# Side chains at the interface of a minibinder and a SET domain protein

The target is a SET domain-containing protein from Emiliania huxleyi.

Target sequence: MAWPRSAQGAARRAHALKRALLRHLADETYVKLAPSRVAGVGVVALRDIPSGIDPFRPANAHLCTPEPHVLVTENELDALPALVREHALDFFAPIDDPEDAKRPFRTQSGARVYGIHACGTAVLDASWFVNHSEQPNLELVNYEGSAFNSFRTLRPVRAGEELLHDYARSFPEIHARCVAATRQCKN

Starting binder sequence: MTLQERKIEAAKKMLEAKARELLEKLQNGEEPRYLVRSPIKGVKHNMEVLGIPFSEEFLRIYEEVFKPH

This is the structural model for those sequences.
Amino acid sequence: MAWPRSAQGAARRAHALKRALLRHLADETYVKLAPSRVAGVGVVALRDIPSGIDPFRPANAHLCTPEPHVLVTENELDALPALVREHALDFFAPIDDPEDAKRPFRTQSGARVYGIHACGTAVLDASWFVNHSEQPNLELVNYEGSAFNSFRTLRPVRAGEELLHDYARSFPEIHARCVAATRQCKN
Amino acid sequence: MTLQERKIEAAKKMLEAKARELLEKLQNGEEPRYLVRSPIKGVKHNMEVLGIPFSEEFLRIYEEVFKPH
């Protein structure tokens, strides 16, 4: 006999998922894709990033499975670091008023509500777009057996700073091809 | 094609496939419209940052997802 879900158990699970999402946004949402000073699109820090951590791993963990939906209020987003809040709002859409679809739903205090998947802003692996530098702040650490490359910051990285790794050290064959293609194809 | 351009083309394929999947979930009743809007907004944002032009198919998906229910 299948075990019926209790309303109390479903509410506890939904609350736990919301808390985990908000913690992820607040504490481990480190980077975004943005225009690069080096080449095309790059990866830019949303917050100060300590030395010795992988700024992509927390978000990439969310790419692996669909999650139940959560509702997040505008007030809960306001508690995030400012650049993270700004980034999150590029991904989150407010829900409509169920009685008037032309208006956004608002709580009694006037706050908008956003209906989102628990994966937050994790849509693709941003590490794909880390650009090359001979003076890197990031290094490739482990790429065996994982769906995602692993990285580690070489020093503290400031909010707004671009993440860069040394392709010649990590991917010497690919780096040589990119240099050759750039010389042939550029202006 | 440069390395950056190859990465963008791969991302484009993933983003377009995600948009189609989200529309299918909406049309099949698997997801309510209000929950499909956020991931579609995220897809659109990534296309904008990556400089990927919106296809006619994507624009139709976006309009369908964001129309009033």

All structures and outcomes here are computed predictions rather than measurements, and real binding may differ.

## Helices 1 and 2 of the binder

Q: What happens when the starting design takes Leu15→Val in helix 1 and Arg37→Val in helix 2?

A: Predicted affinity decreases sharply. Binder Leu15 originally rests against target Leu124, while binder Arg37 only grazes target Ala93. The variant cannot be placed reliably on the target, so its contacts are unknown. Valine is shorter than leucine and less suited to a helix, so lost reach or weakened helices could be responsible.

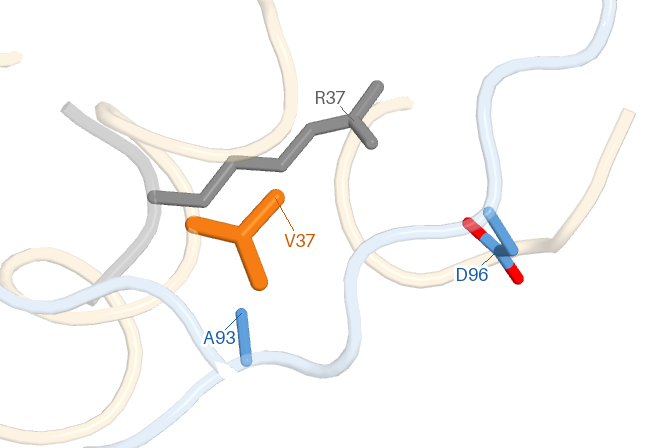
Arg37→Val near target Ala93 and Asp96, with the old side chain gray, the new one orange and target residues blue. These views use one predicted model apiece and draw its polar contacts as dashes; some don't hold up in repeat predictions, and the text doesn't count them.

Q: How does the starting design respond to Lys41→Tyr and Val49→Trp, both in helix 2?

A: The pair is predicted to impair binding severely. Binder Lys41 normally hydrogen-bonds to the backbone of target Leu89 and Phe92 and lies along Asp90 through Ala93, while binder Val49 meets target Leu33. No dependable complex emerges for the variant. Tyrosine probably cannot reproduce the bonds of lysine's flexible amine, and tryptophan may be too bulky.

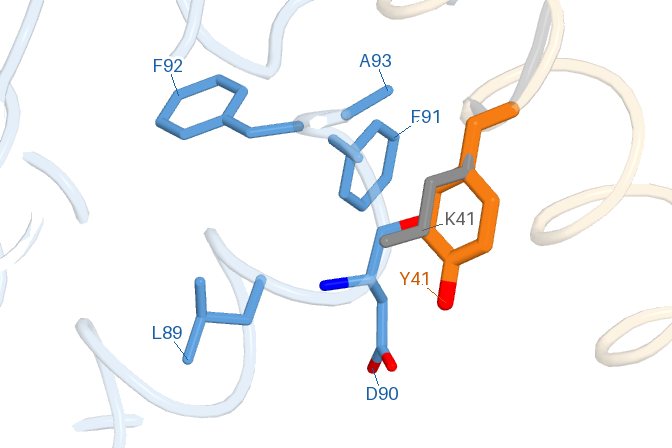
Lys41→Tyr, laid onto the earlier design's pose, beside target Leu89 through Ala93.

Q: What about Val49→Phe, combined with Ala11→Val in helix 1?

A: This variant is far inferior by the score, and its placement is uncertain. In the starting design, binder Ala11 lightly touches target Leu124, Trp128 and Phe129, and binder Val49 sits against target Leu33. Larger nonpolar groups suit these neighbors chemically, so the trouble may be a lack of room at either site.

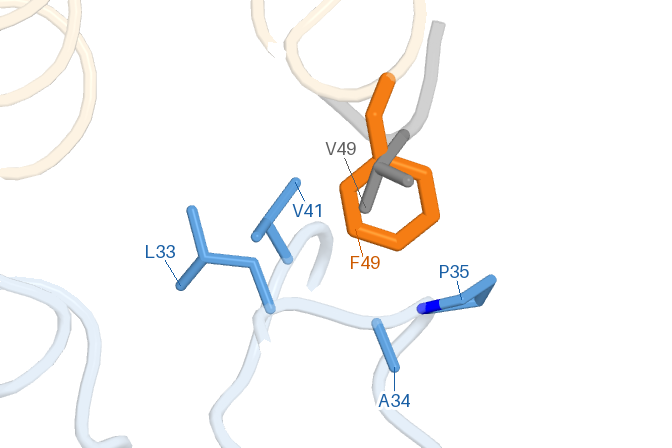
Val49→Phe near target Leu33, Ala34, Pro35 and Val41.

Q: What does Arg6→Met, in helix 1, do on its own?

A: It is expected to enhance affinity, and the variant becomes the best design so far. Binder Arg6 has no lasting target contact, whereas methionine settles against target Arg177. A neutral, flexible side chain can lie along arginine's carbon chain, and removing a positive charge may also ease repulsion.

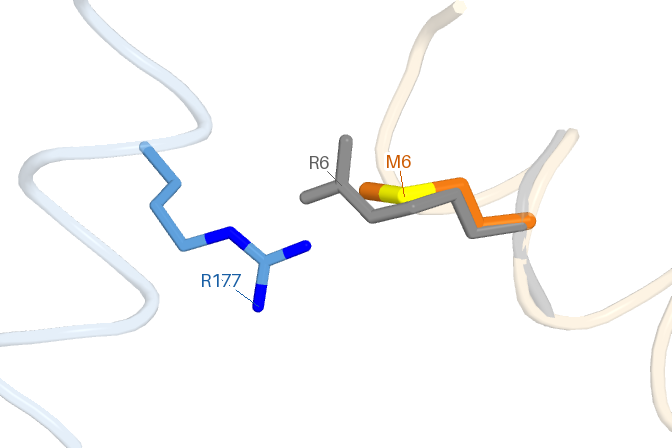
Arg6→Met beside target Arg177.

## The binder's loops and helix 3

Q: With Met6 in place, what follows from the loop substitutions Thr2→Ser and Glu31→Lys?

A: Predicted affinity is about the same, and neither is kept. Binder position 2 loses a faint contact with target Cys185. Binder Glu31 only brushes target His69, while lysine lies against it and forms a salt bridge with target Glu67. That bridge brings no evident net gain, perhaps because water competes for both charges.

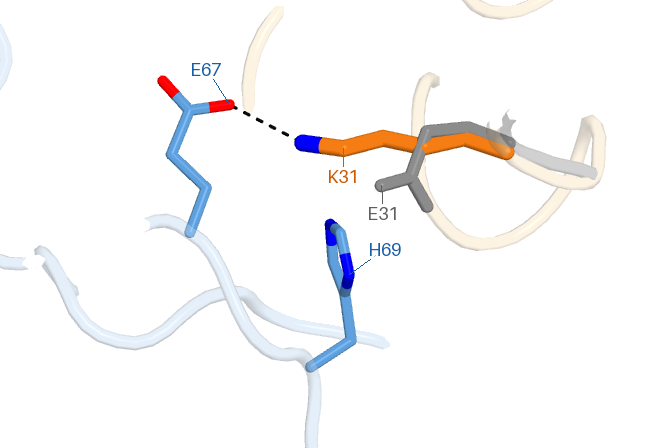
Glu31→Lys with target Glu67 and His69.

Q: How does Phe66→Trp in helix 3 compare with the best design so far?

A: The two are roughly level by the score, so Phe66 stays. Either ring rests on target Ala93. The larger one finds no additional partner, which may be why its extra surface adds nothing.

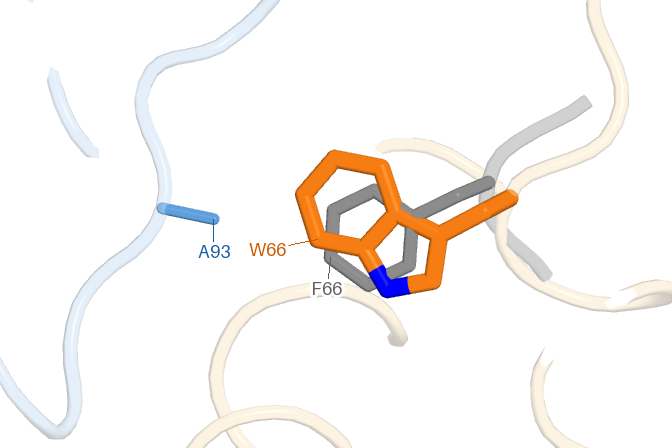
Phe66→Trp next to target Ala93.

## The middle of helix 1 and the start of helix 2

Q: What is the effect of Leu15→Arg in helix 1 together with Tyr34→Ser in helix 2?

A: They are expected to reduce affinity greatly, leaving no trustworthy bound arrangement. Beforehand, binder Leu15 contacts target Leu124, and binder Tyr34 covers target Ile95, Asp100 and Phe105. Arginine would bring charge to a nonpolar contact, and serine could not span the ring's surface. Either could explain the loss.

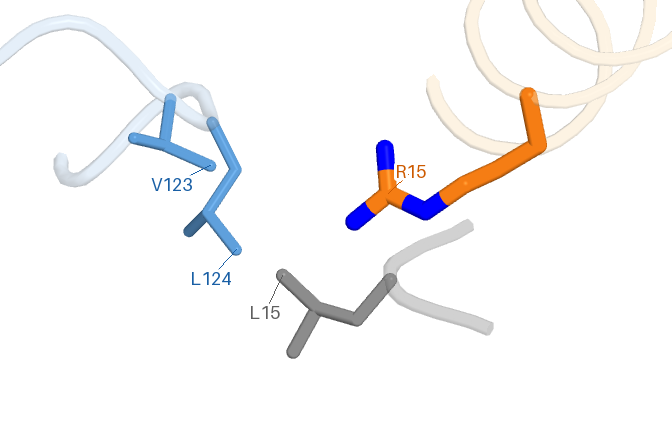
Leu15→Arg, superimposed on the earlier design's pose, near target Val123 and Leu124.

Q: How do Met14→Ile in helix 1 and Leu35→Met in helix 2 fare?

A: The pair is predicted to improve binding, and both are carried forward. Binder Met14 has no stable contact in the preceding design, but isoleucine nestles against target Leu124 and Trp128. Binder Met35 keeps leucine's partners, target His69 and Gly115. The added nonpolar packing at position 14 is a plausible cause, although this variant does not separate the two substitutions.

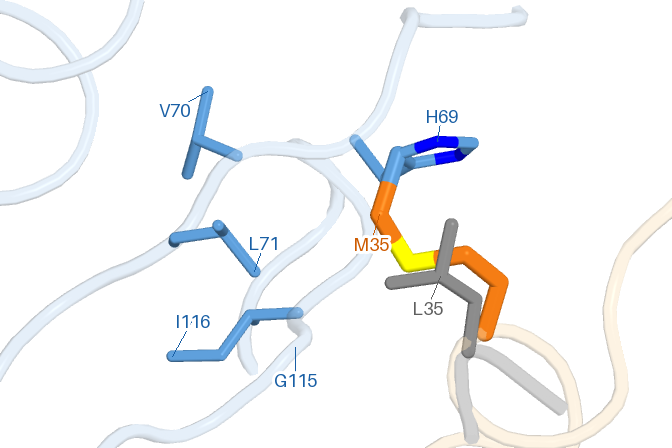
Leu35→Met among target His69, Val70, Leu71, Gly115 and Ile116.

## Along helix 2 and its neighbors

Q: What comes of Lys41→Gly and Leu50→Ile, both in helix 2?

A: Predicted affinity decreases steeply. Glycine loses the lysine's hydrogen bonds to the target backbone and only skims target Asp90 and Phe91. Binder Ile50 retains target Val41 and Phe129 and adds Leu33. Elsewhere, binder Gln4 shifts its contacts and binder Asn46 leaves target Leu124. The missing lysine seems the likelier cause, and glycine may also loosen the helix.

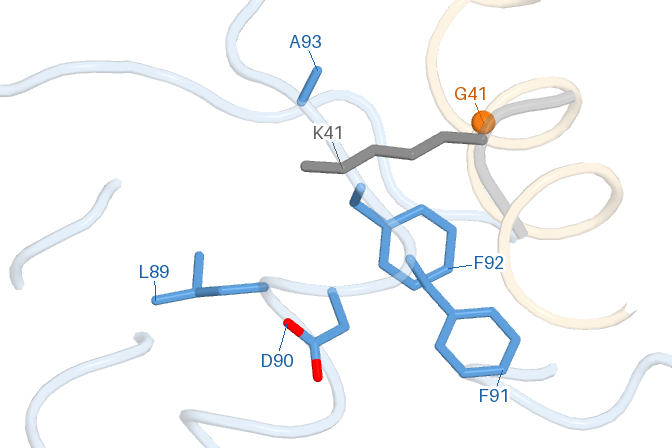
Lys41→Gly beside target Leu89, Asp90, Phe91, Phe92 and Ala93.

Q: What happens with Met35→Tyr in helix 2 and Phe66→Tyr in helix 3?

A: Binding is predicted to be essentially unchanged, and neither is adopted. Binder Tyr35 keeps target His69 and Gly115 and also reaches Leu71, while binder Tyr66 retains only a glancing contact with target Ala93. A gain and a loss may cancel, or both sites may simply be tolerant.

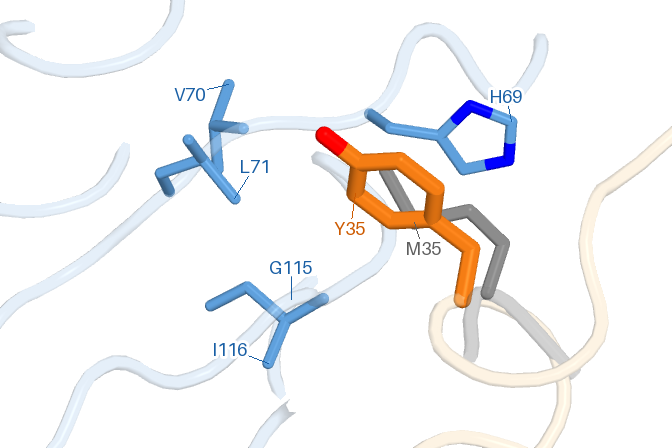
Met35→Tyr near target His69, Leu71 and Gly115.

Q: Where do Leu22→His in helix 1 and Asn46→Arg in helix 2 leave the design?

A: It is far inferior by the score. Binder position 22 hardly meets target His117 with either side chain. Binder Arg46 keeps asparagine's partners, target Phe91 and Leu124, and adds Leu33 and Val123. The contacts alone do not explain the drop, though burying a charge among these nonpolar residues could be costly.

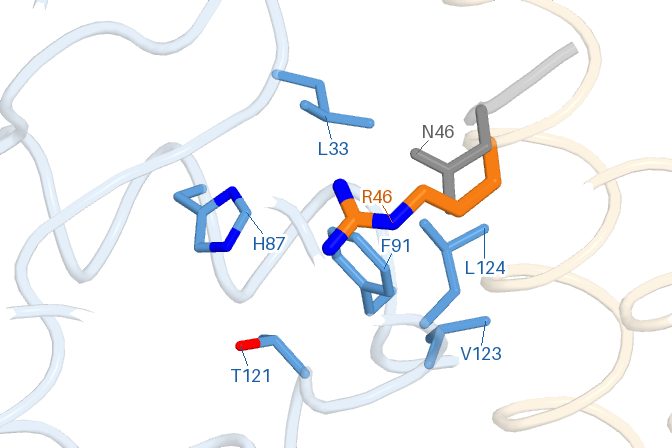
Asn46→Arg among target Leu33, Phe91, Val123 and Leu124.

## The target's surface from Val123 to Phe129

Q: What results from Lys7→Tyr in helix 1 alongside Lys41→Gly in helix 2?

A: The combination is expected to reduce affinity drastically. Binder Tyr7 still lies against target Trp128 and Phe129, but lacks lysine's hydrogen bonds to the Trp128 backbone and to target Tyr167. Binder position 41 again loses its hydrogen bonds, and a new backbone bond between binder Gly42 and target Phe91 does not rescue the variant. Because Lys41→Gly also features in an earlier large loss, the cost of Tyr7 itself is unclear.

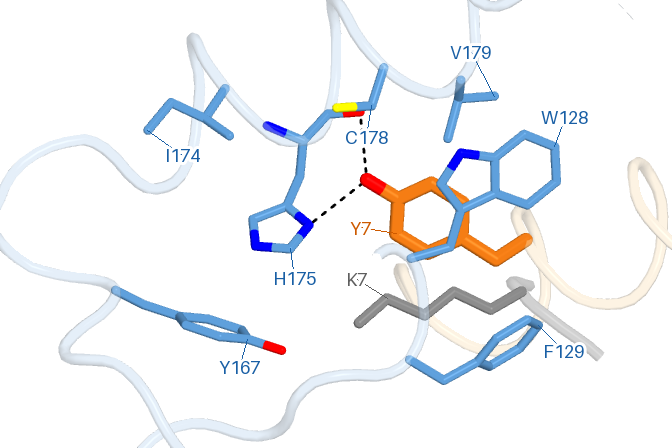
Lys7→Tyr with target Trp128, Phe129 and Tyr167.

Q: How does Ile14→Ala in helix 1 fare alone?

A: It is predicted to impair binding, so Ile14 remains. Alanine no longer reaches target Leu124 and Trp128, and new hydrogen bonds from binder Gln4 to target Ala39 and Asn131 do not make up the difference. This single substitution supports the idea that isoleucine's nonpolar bulk is useful here.

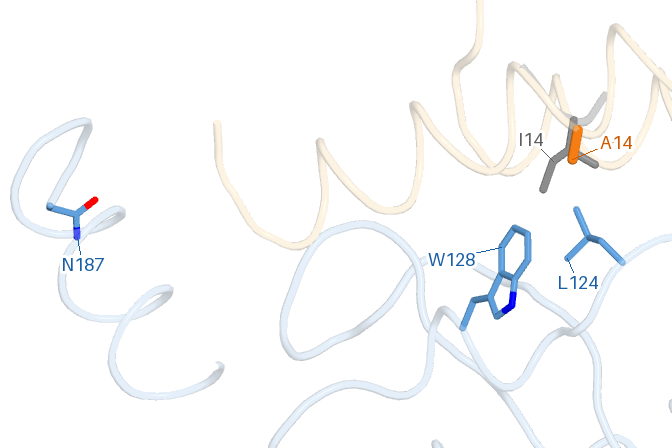
Ile14→Ala near target Leu124 and Trp128.

Q: What do Gln4→Ala in helix 1 and Asn46→Leu in helix 2 do together?

A: Predicted affinity increases, making this the best design so far. Binder Ala4 gives up contact with target Gly40 and Val41, including a hydrogen bond to the Val41 backbone. Binder Leu46 keeps target Phe91 and Leu124 and adds Val123. Elsewhere, binder Lys25 forms a salt bridge with target Glu67, although binder Glu31 also comes near that like charge. Leucine is close to asparagine in size and probably suits the oily patch better, but its contribution is not isolated.

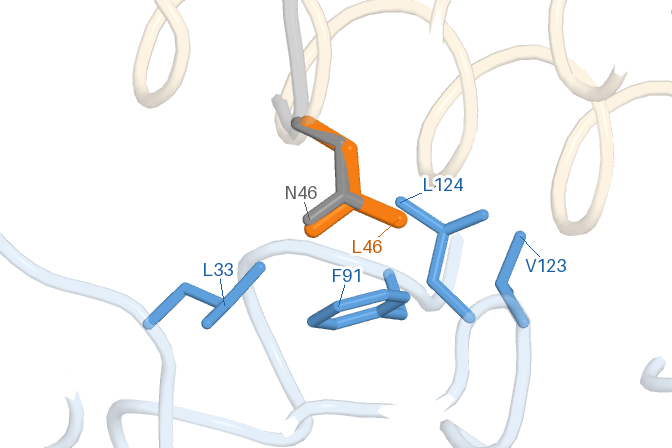
Asn46→Leu among target Leu33, Phe91, Val123 and Leu124.

Q: How does this design respond to Ala11→Arg in helix 1 and Glu31→Asp in the following loop?

A: The pair is predicted to impair binding heavily, and the variant has no well-defined position on the target. Binder Ala11 lies just within reach of target Leu124 and Phe129, where a long, charged arginine may not fit. Binder Glu31 hydrogen-bonds to target His69 and His117 in the best design so far, and the shorter aspartate might miss them.

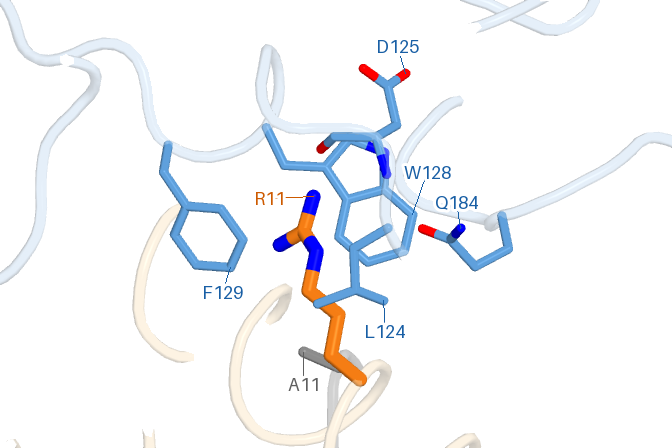
Ala11→Arg, overlaid on the earlier design's pose, near target Leu124, Trp128 and Phe129.

Q: What is the outcome of Lys18→Arg in helix 1?

A: Expected affinity holds about steady, and Lys18 is retained. The binder's lysine leans on target Val123, whereas arginine makes only slight contact with target His117. The charge is preserved, and the result suggests that this particular contact with Val123 matters little.

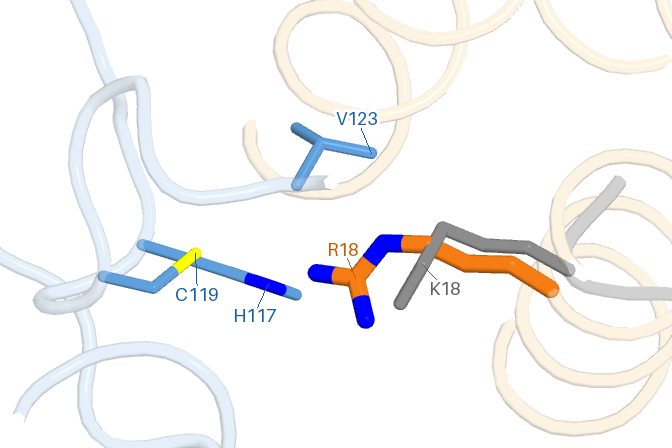
Lys18→Arg near target His117, Cys119 and Val123.

## Around target Phe91

Q: What follows from Ala10→Phe in helix 1 and Leu46→Gly in helix 2?

A: Predicted affinity decreases markedly, with no convincing complex to inspect. Binder Ala10 has no persistent target partner, while binder Leu46 fits against target Phe91, Val123 and Leu124. Glycine would remove that packing and could destabilize the helix, though the new phenylalanine may also interfere.

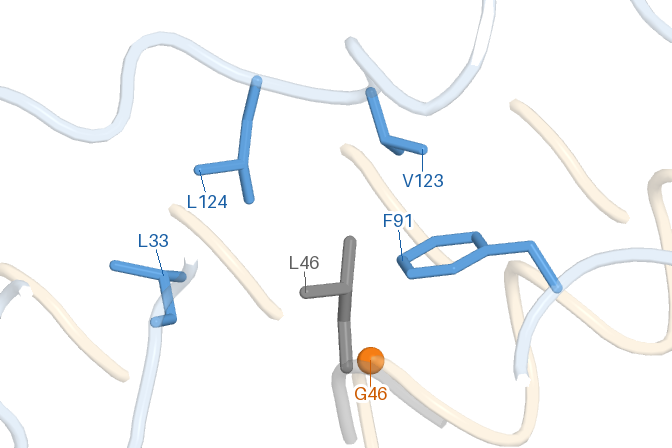
Leu46→Gly with target Leu33, Phe91, Val123 and Leu124.

Q: How do Glu31→Pro in the loop and Gly42→Lys in helix 2 fare?

A: They are expected to reduce affinity substantially, and neither is kept. Proline loses the hydrogen bonds to target His69 and His117. Binder Gly42 scarcely touches target Asp90 and Phe91, while lysine contacts Phe91 and Val123 and hydrogen-bonds to the target's Gly120 backbone. However, binder Lys25 loses its salt bridge, and binder Met35 parts from target Gly115 and Ile116. The lysine may wedge the helix out of place, or proline may distort the loop.

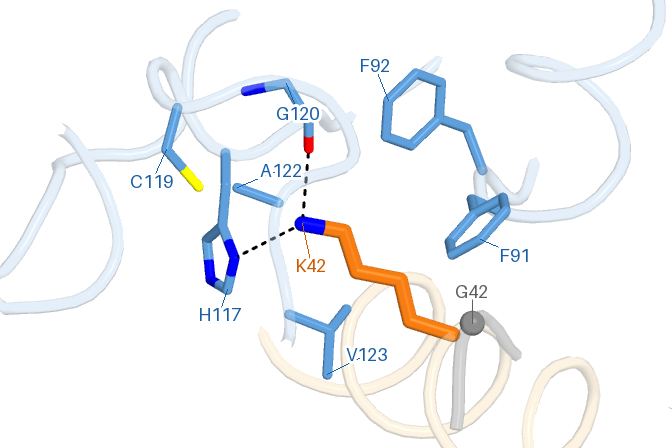
Gly42→Lys near target Phe91, Gly120 and Val123.

## The whole interface

The best design overall carries Gln4→Ala, Arg6→Met, Met14→Ile, Leu35→Met and Asn46→Leu. It is far superior to the starting design by the score, and its interface is predicted with confidence.

Final binder sequence: MTLAEMKIEAAKKILEAKARELLEKLQNGEEPRYMVRSPIKGVKHLMEVLGIPFSEEFLRIYEEVFKPH

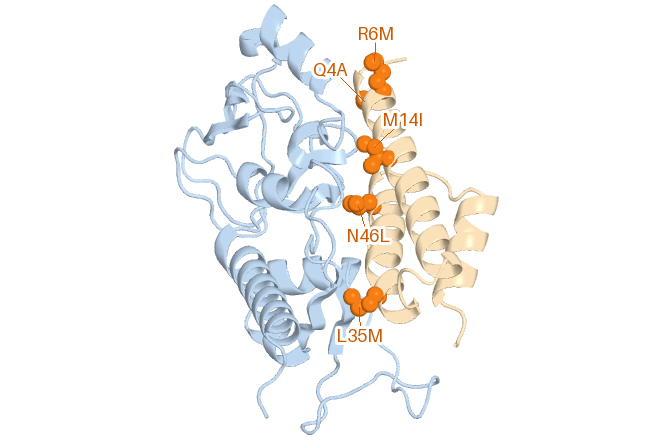
The final complex, with the target pale blue, the binder pale orange and side chains that differ from the start as orange spheres.

The predictions favor medium-sized nonpolar side chains against target Phe91, Val123, Leu124 and Trp128, supplied by binder Ile14, Leu15 and Leu46. They also favor methionine over arginine at binder position 6. The evidence is most direct for positions 6 and 14, where single substitutions change the outcome.

The favored designs keep binder Lys7 and Lys41, which combine packing with hydrogen bonds to the target backbone. They also retain Tyr34 against target Ile95 and a compact Val49 against target Leu33. Binder Ser38, Pro39 and His45 make further contacts but are untested, while positions 18, 35 and 66 appear to accept some variation.

The predictions disfavor variants with arginine at binder position 15 or 46, glycine at 41 or 46, aromatic rings at 49, or larger side chains at Ala11 and Gly42, although each of these warnings rests on paired substitutions. Extra contacts alone do not ensure higher predicted affinity: this target appears to prefer nonpolar groups of fitting size, with the lysines' hydrogen bonds left intact.